A tyrosine on one of the target's loops lies against two helices of the starting binder, in a site that also offers histidines, lysines and a second tyrosine. The target is a glyoxalase/fosfomycin resistance/dioxygenase domain-containing protein, and the binder is a three-helix minibinder of 90 residues.

Target: MSKPETVDEKQAAPMAPFHLAVPVHSMKEAKHFYGTILALQEGHGTTQYQIYNMWGHQLVIHDAGPTYRCLDLPVAHDEIPMPHFGVCLSVPEFQWLAKHLTTQRVTFHIKPHVRYEGTHGEQWKMFLKDPSGNNLEFKALRDATKLLAKYDV

Starting binder: DEEERREERELVEEFEELIEKNAKELDKLIEEKHKAGIITEEEVEELLDEFADLVVNAENLKDYSRDIEEAMEIAEKAFDEFRELIERFR

Predicted complex (target, then binder):
């Protein structure tokens, strides 16, 4: 067994892919959303689940039966739906996806937009729901190194 | 209730405006110090790196804090301290 990675060595190496499994109420509708609308590459799947390549991370959708619906929880203020998941993209990737989704006539929960444009803190965001109400957030930071930004006062 | 939700949305908008105003002012201040020869190109890069941390963190405070007023006070203090840091360059 090789020497365990330290925190510094792990931060310098390629990040390990994230893995998430989410329930869906209809595999047919979910496969259309993730595979066609989001245009994600499909991996292995059955009638009960489907794996997707989500920008290098593994997303698994699972059949949870026709009554499953994700409910938004009021843990912060109500403009940001919780729970949510997604990917922090490069700005060009975000812009391509936003254009693609607009062409697909997706109804956004929060439309694609930019904050603090022109500054080094510039960032892009959008939120949408899958057919079961699961919330997705895509965002892009002008400076991608700020994913874990911390600023103590 | 509906009045509380309206007040919350107004606070979020106020917070967004606070971040926007400070971000633009601080970016301009760094540029002014550089044009005046007060800070070097290397110092500009270091300040802009810290500035990006500050703005991204302020946005996260806005999005994920339950107490918007408290979060806004924290962010405003952080912006004020960063401004003081920049102004110490002479």
């Amino acid at each position: 067994m090789s020497k365990p990675e330290t925190v510094d060595e792990k931060q310098a190496a390629p990040m390990a892919p994230f893995h998430l499994a989410v329930p869906v109420h209809s595999m047919k509708e979910a496969k259309h959303f993730y595979g066609t609308i989001l245009a994600l590459q499909e991996g292995h799947g059955t009638t009960q689940y489907q794996i997707y390549n989500m920008w290098g991370h593994q997303l698994v959708i699972h059949d949870a039966g026709p009554t499953y619906r994700c409910l938004d929880l009021p843990v912060a203020h109500d403009e940001i739906p919780m729970p949510h998941f997604g990917v922090c993209l490069s700005v060009p990737e975000f812009q391509w996806l936003a254009k693609h989704l607009t062409t697909q006539r997706v109804t956004f929960h929060i439309k694609p937009h930019v904050r603090y444009e022109g500054t080094h803190g510039e960032q892009w965001k959008m939120f949408l729901k899958d057919p079961s109400g699961n919330n997705l957030e895509f965002k892009a930071l002008r400076d991608a190194t700020k994913l874990l930004a911390k600023y103590d006062v | 209730d509906e009045e509380e939700r309206r007040e919350e949305r107004e606070l979020v908008e106020e917070f967004e405006e606070l971040i926007e105003k400070n971000a633009k002012e601080l970016d301009k201040l760094i540029e002014e110090k550089h044009k005046a020869g007060i800070i070097t190109e290397e110092e500009v890069e270091e300040l802009l790196d810290e500035f990006a941390d500050l703005v991204v963190n302020a946005e996260n405070l806005k999005d994920y804090s339950r107490d918007i007023e408290e979060a806004m006070e924290i962010a405003e203090k952080a912006f004020d301290e960063f401004r003081e840091l920049i102004e110490r360059f002479r």

All structures and outcomes here are computed, and none has been tested experimentally. Each mutant is compared with the working design, the best so far. Residues mentioned with numbers below 75 are the binder's; the others are the target's.

## Mutant 1

What does Asp53→Glu do on helix 2?

Prediction: Binding weakens. The longer acid still touches the target's Lys146 and reaches Ala149, but loses the salt bridge. Keeping a charge need not preserve the geometry of an ion pair.

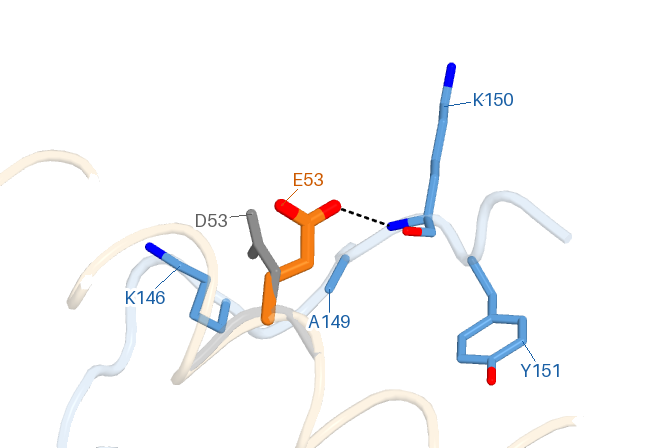
Asp53→Glu near Lys146 and Ala149, with the old side chain gray, the new one orange and target residues blue. In every panel, a dashed line is a polar contact in that particular model; a bond that most other predictions lack is treated as absent in the text.

## Mutant 2

How does Arg5→Lys/Glu20→Ala/Asp53→Asn fare?

Prediction: It weakens binding. Asn53 trades the Lys146 salt bridge for contact with Ala149 and a hydrogen bond to the Lys150 backbone. Lys5 pairs with Asp78, and Ala20 still touches Tyr116. No single replacement can be blamed.

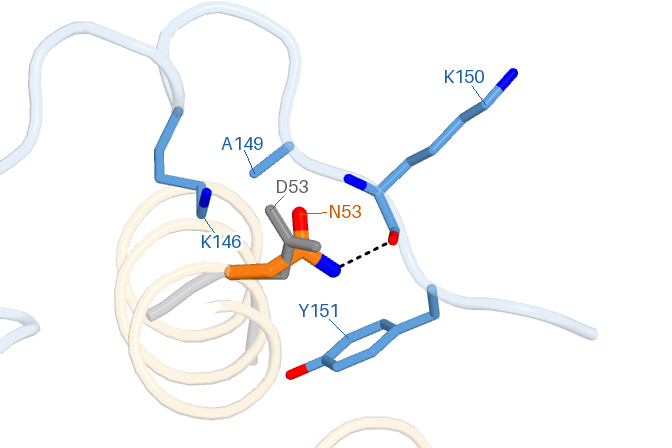
Asp53→Asn near Lys146, Ala149 and Lys150.

## Mutant 3

What follows from Ile19→His/Val56→Phe, on helices 1 and 2?

Prediction: Weaker binding. Phe56 extends beyond Ala149 to Leu141 and Leu147, while the more polar His19 only grazes Tyr116, where isoleucine packed. Either could be responsible.

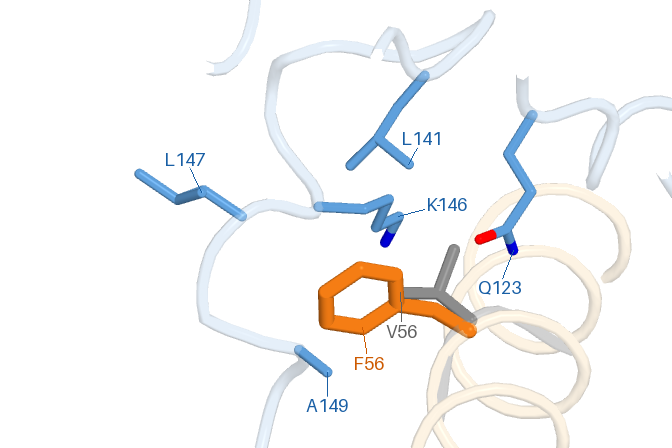
Val56→Phe near Leu141, Leu147 and Ala149.

## Mutant 4

Does Glu70→Leu on helix 3 matter?

Prediction: Binding is essentially unchanged, and the starting binder remains the working design. Neither side chain makes lasting contact with the target.

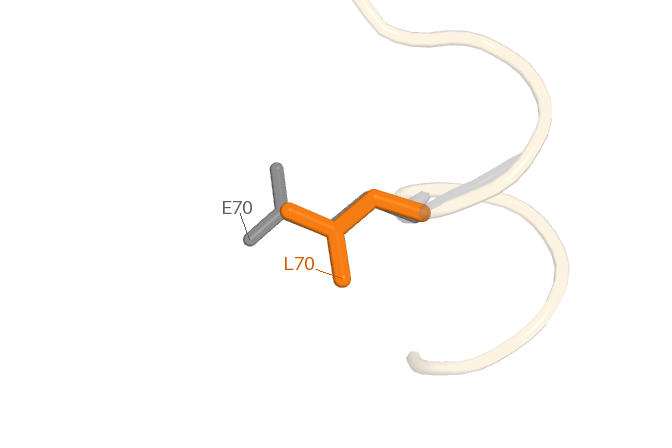
Glu70→Leu, with no target residue close enough to draw.

## Mutant 5

What comes of Lys24→His/Asp53→Ala/Asn57→Val?

Prediction: Binding strengthens, and this becomes the working design. His24 settles against Thr119, which lysine hardly reached. Ala53 touches Lys146 without a salt bridge, and Val57 adds Ala149 and Lys150 to the Tyr151 contact. Compact nonpolar side chains may suit this loop, though the replacements share the credit.

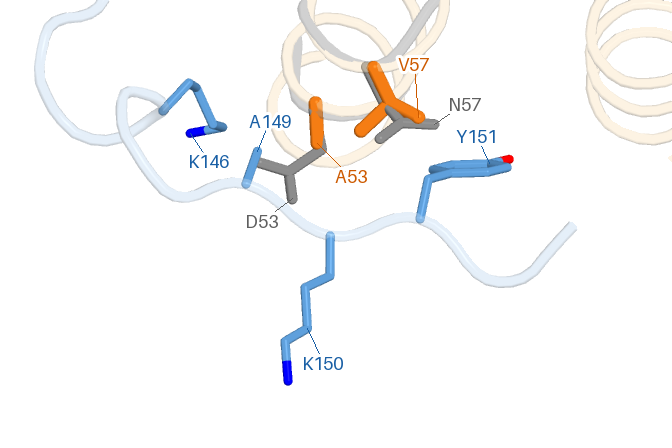
Asp53→Ala/Asn57→Val near Lys146, Ala149, Lys150 and Tyr151.

## Mutant 6

How does binding respond to Val12→Gly/Ala53→Asn/Glu59→Tyr?

Prediction: It weakens. Gly12 gives up valine's contact with His77, and Asn53 spreads to Ala149. Tyr59 hydrogen-bonds to Lys125 but lacks glutamate's salt bridge there and its hydrogen bond to Tyr116. Glycine may also loosen helix 1.

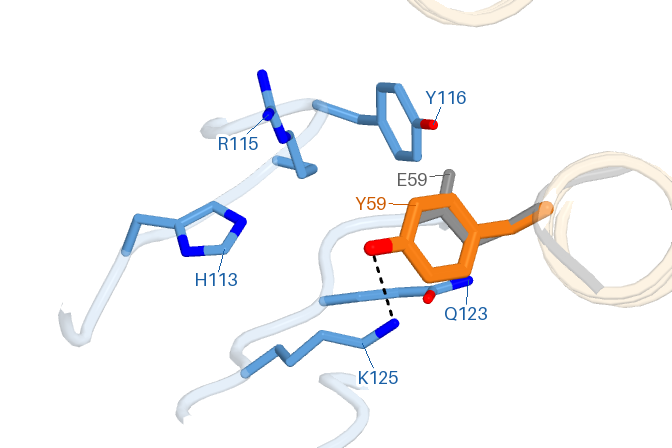
Glu59→Tyr near Tyr116, Gln123 and Lys125.

## Mutant 7

What about Glu50→Lys/Leu54→Arg/Ile74→Glu?

Prediction: Binding stays about the same, so the working design stands. Lys50 lets go of Tyr151, Arg54 keeps that contact and pairs with Asp152, and Glu74 shifts from Val153 to Tyr151. Gains and losses may cancel.

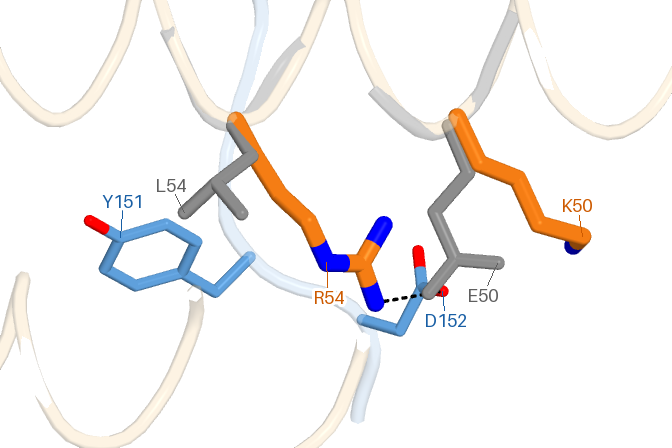
Leu54→Arg/Glu50→Lys near Tyr151 and Asp152.

## Mutant 8

What does Ala52→Leu do on helix 2?

Prediction: The replacement weakens binding, although leucine adds His120 to alanine's contact with Lys146. The contacts leave this unexplained; perhaps the space between those target residues suits only a small side chain.

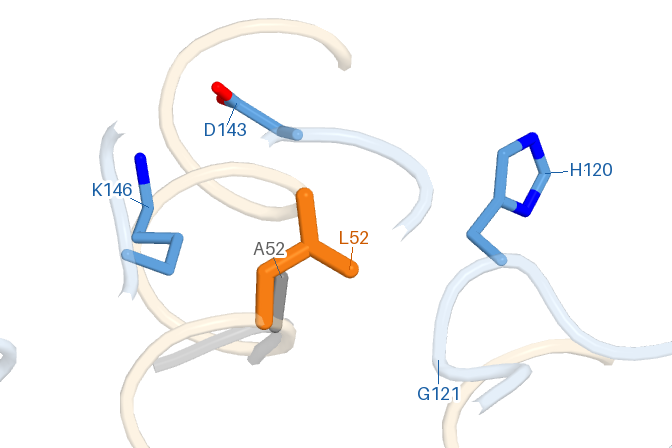
Ala52→Leu near His120 and Lys146.

## Mutant 9

How does Phe51→Tyr/Ala53→Val/Lys62→His perform?

Prediction: Binding weakens greatly. Tyr51 adds a hydrogen bond to Thr119, Val53 reaches Ala149, and His62 keeps the backbone bond to His77 while removing a positive charge near Arg115 and Lys125. Glu50 loses Tyr151, but little else accounts for so large a drop.

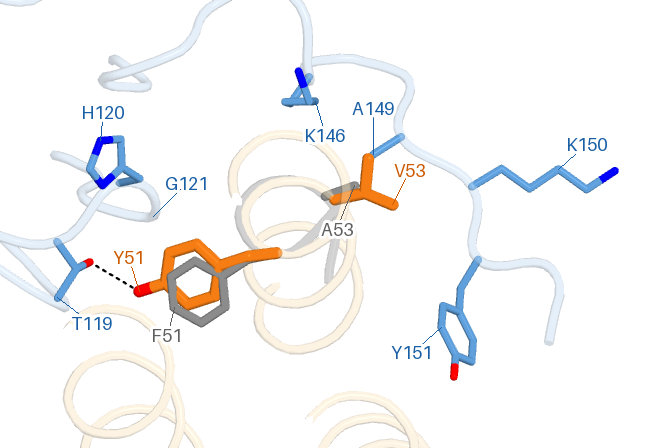
Phe51→Tyr/Ala53→Val near Thr119, His120, Lys146 and Ala149.

## Mutant 10

What happens with Val56→Lys?

Prediction: Binding weakens. Valine packs against Leu141 in the working design; lysine instead hydrogen-bonds to the Leu147 backbone, and Glu50 again leaves Tyr151. A long, charged side chain probably fits this hydrophobic patch poorly.

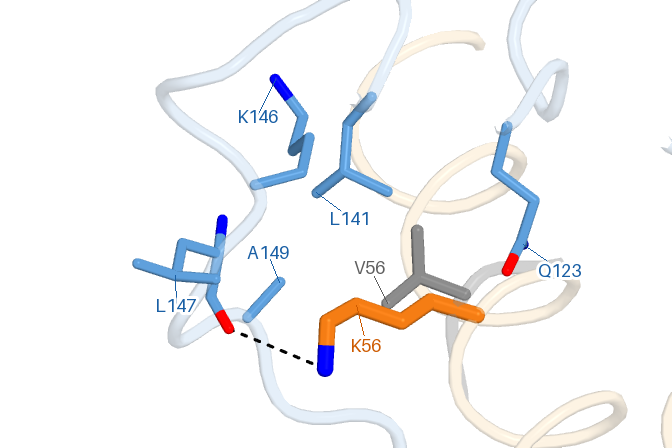
Val56→Lys near Leu141 and Leu147.

## Mutant 11

Where does Glu8→Leu/Glu59→Asp/Tyr64→Asn lead?

Prediction: To much weaker binding. Leu8 loses His77 and the Asp78 backbone, and Asn64 loses His84. The shorter Asp59 still pairs with Lys125 but no longer reaches Tyr116 or Gln123. Any of these losses could contribute.

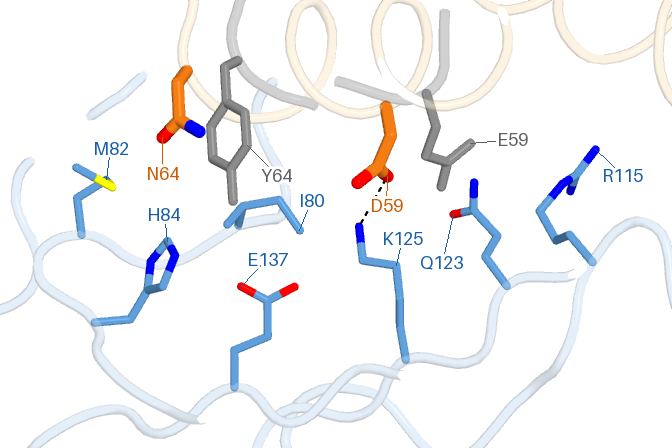
Glu59→Asp/Tyr64→Asn near His84, Gln123 and Lys125.

## Mutant 12

Does Leu48→Phe on helix 2 make a difference?

Prediction: Binding holds steady, and the replacement is set aside. Both hydrophobic side chains rest against His120, and the ring finds no new partner.

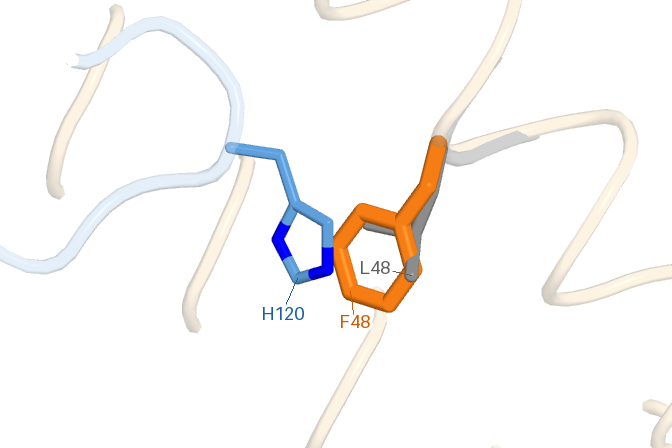
Leu48→Phe near His120.

## Mutant 13

What is the effect of Glu20→Leu/Val56→Tyr?

Prediction: The pair weakens binding. Leu20 keeps glutamate's contact with Tyr116. Tyr56 retains Leu141, adds Lys146 and Leu147 and hydrogen-bonds to Lys139, while Tyr64 slips off His84. As with phenylalanine, bulk at 56 is a suspect, but it is not tested alone.

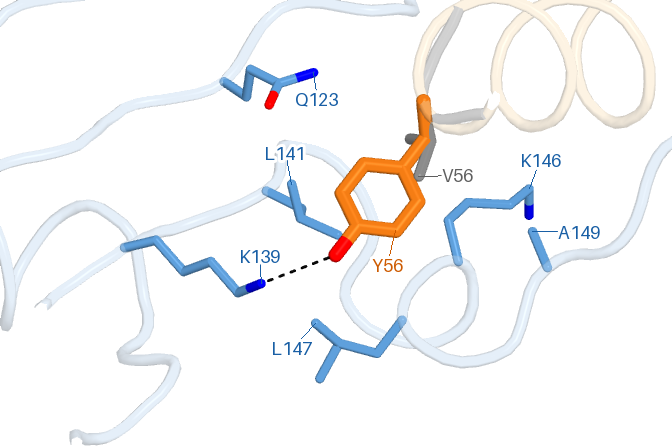
Val56→Tyr near Lys139, Leu141, Lys146 and Leu147.

## Mutant 14

How does Glu50→Asp compare?

Prediction: Binding barely changes, and the working design stays. The shorter acid loses the hydrogen bond and most of the packing with Tyr151. Together with mutant 7, this suggests that contact is dispensable.

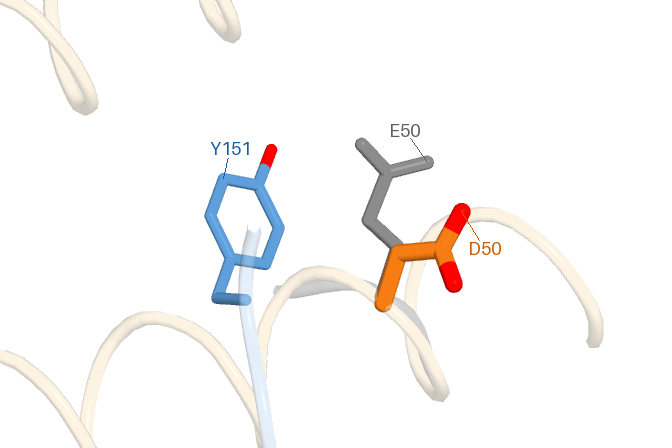
Glu50→Asp near Tyr151.

## Mutant 15

What does Asp27→Glu/Leu48→Phe bring?

Prediction: Stronger binding, and a new working design. Like aspartate, Glu27 touches Thr119 and hydrogen-bonds to the side chain and backbone of His120; Phe48 stays against His120. Since Phe48 alone was neutral, Glu27 or the combination probably matters. The partners are unchanged, but the longer acid may reach them more comfortably.

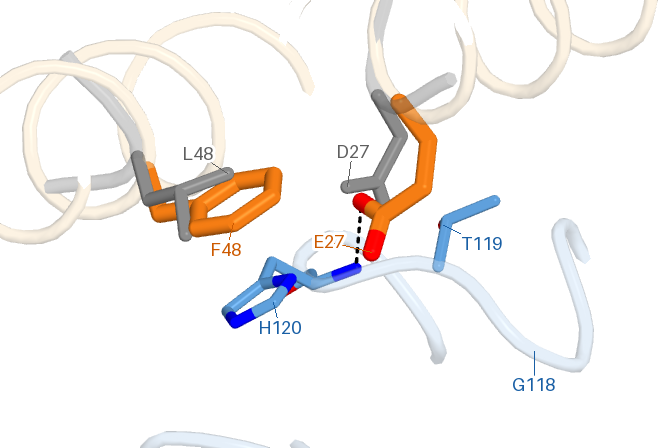
Asp27→Glu/Leu48→Phe near Thr119 and His120.

## Mutant 16

What does Ile19→Leu do on helix 1?

Prediction: It strengthens binding and is carried forward. Both isomers pack against Tyr116, but Glu20 now takes over the Arg115 salt bridge from Glu16, which forms a backbone hydrogen bond with that arginine. Leucine, which favors helices more than isoleucine does, may seat helix 1 better.

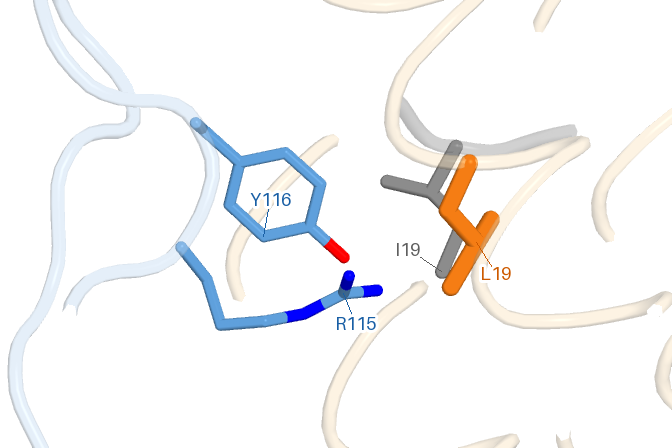
Ile19→Leu near Arg115 and Tyr116.

## Mutant 17

How does Glu8→Arg/Asp49→Gln/Glu59→Tyr turn out?

Prediction: Binding weakens sharply. Arg8 moves its hydrogen bond from the Asp78 backbone to that of Ala76, and Gln49 swaps the Lys146 salt bridge for a hydrogen bond. Tyr59 keeps its packing but forfeits the salt bridges to Arg115 and Lys125 and the hydrogen bond to Tyr116. Removing acids from this largely basic surface is a plausible cause.

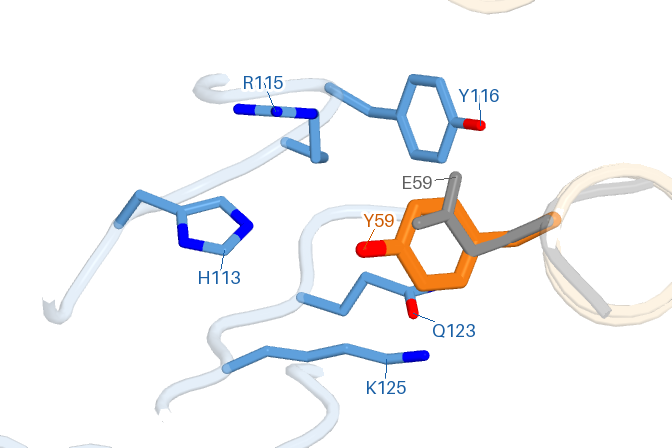
Glu59→Tyr near Arg115, Tyr116, Gln123 and Lys125.

## What the target wants

The best design is mutant 16, which carries Ile19→Leu/Lys24→His/Asp27→Glu/Leu48→Phe/Asp53→Ala/Asn57→Val. It is predicted to bind far more strongly than the starting binder, and its interface is modelled with confidence.

Final binder: DEEERREERELVEEFEELLEKNAHELEKLIEEKHKAGIITEEEVEELFDEFAALVVVAENLKDYSRDIEEAMEIAEKAFDEFRELIERFR

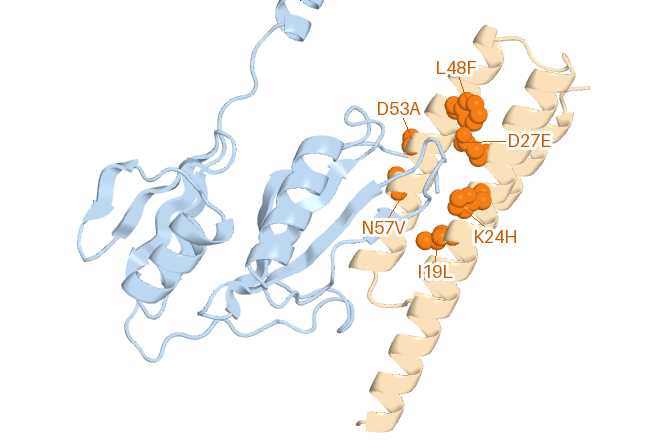
The final complex, target pale blue and binder pale orange, with side chains that differ from the start as orange spheres.

Around the target's Tyr116, the predictions favor hydrophobic packing from Leu19 and Val55, flanked by acids: Glu20 for Arg115, and Glu59 for Arg115, Lys125 and the tyrosine itself. Every mutant that replaces Glu59 is predicted to bind more weakly, though each has other replacements too. At Thr119 and His120, the favored design offers His24, a long acid at 27 and hydrophobic side chains at 48 and 51. It also retains Glu8 and Val12 against His77, Tyr64 against His84, and Asp49 paired with Lys146, none varied alone.

Along the stretch from Leu141 to Tyr151, the predictions favor compact nonpolar residues: alanine at 52 and 53, valine at 56 and 57. Positions 50 and 70 appear tolerant. The predictions argue against enlarging 52, 53 or 56 and against removing the acids that face the target's basic residues, even when the new side chain touches more of the target.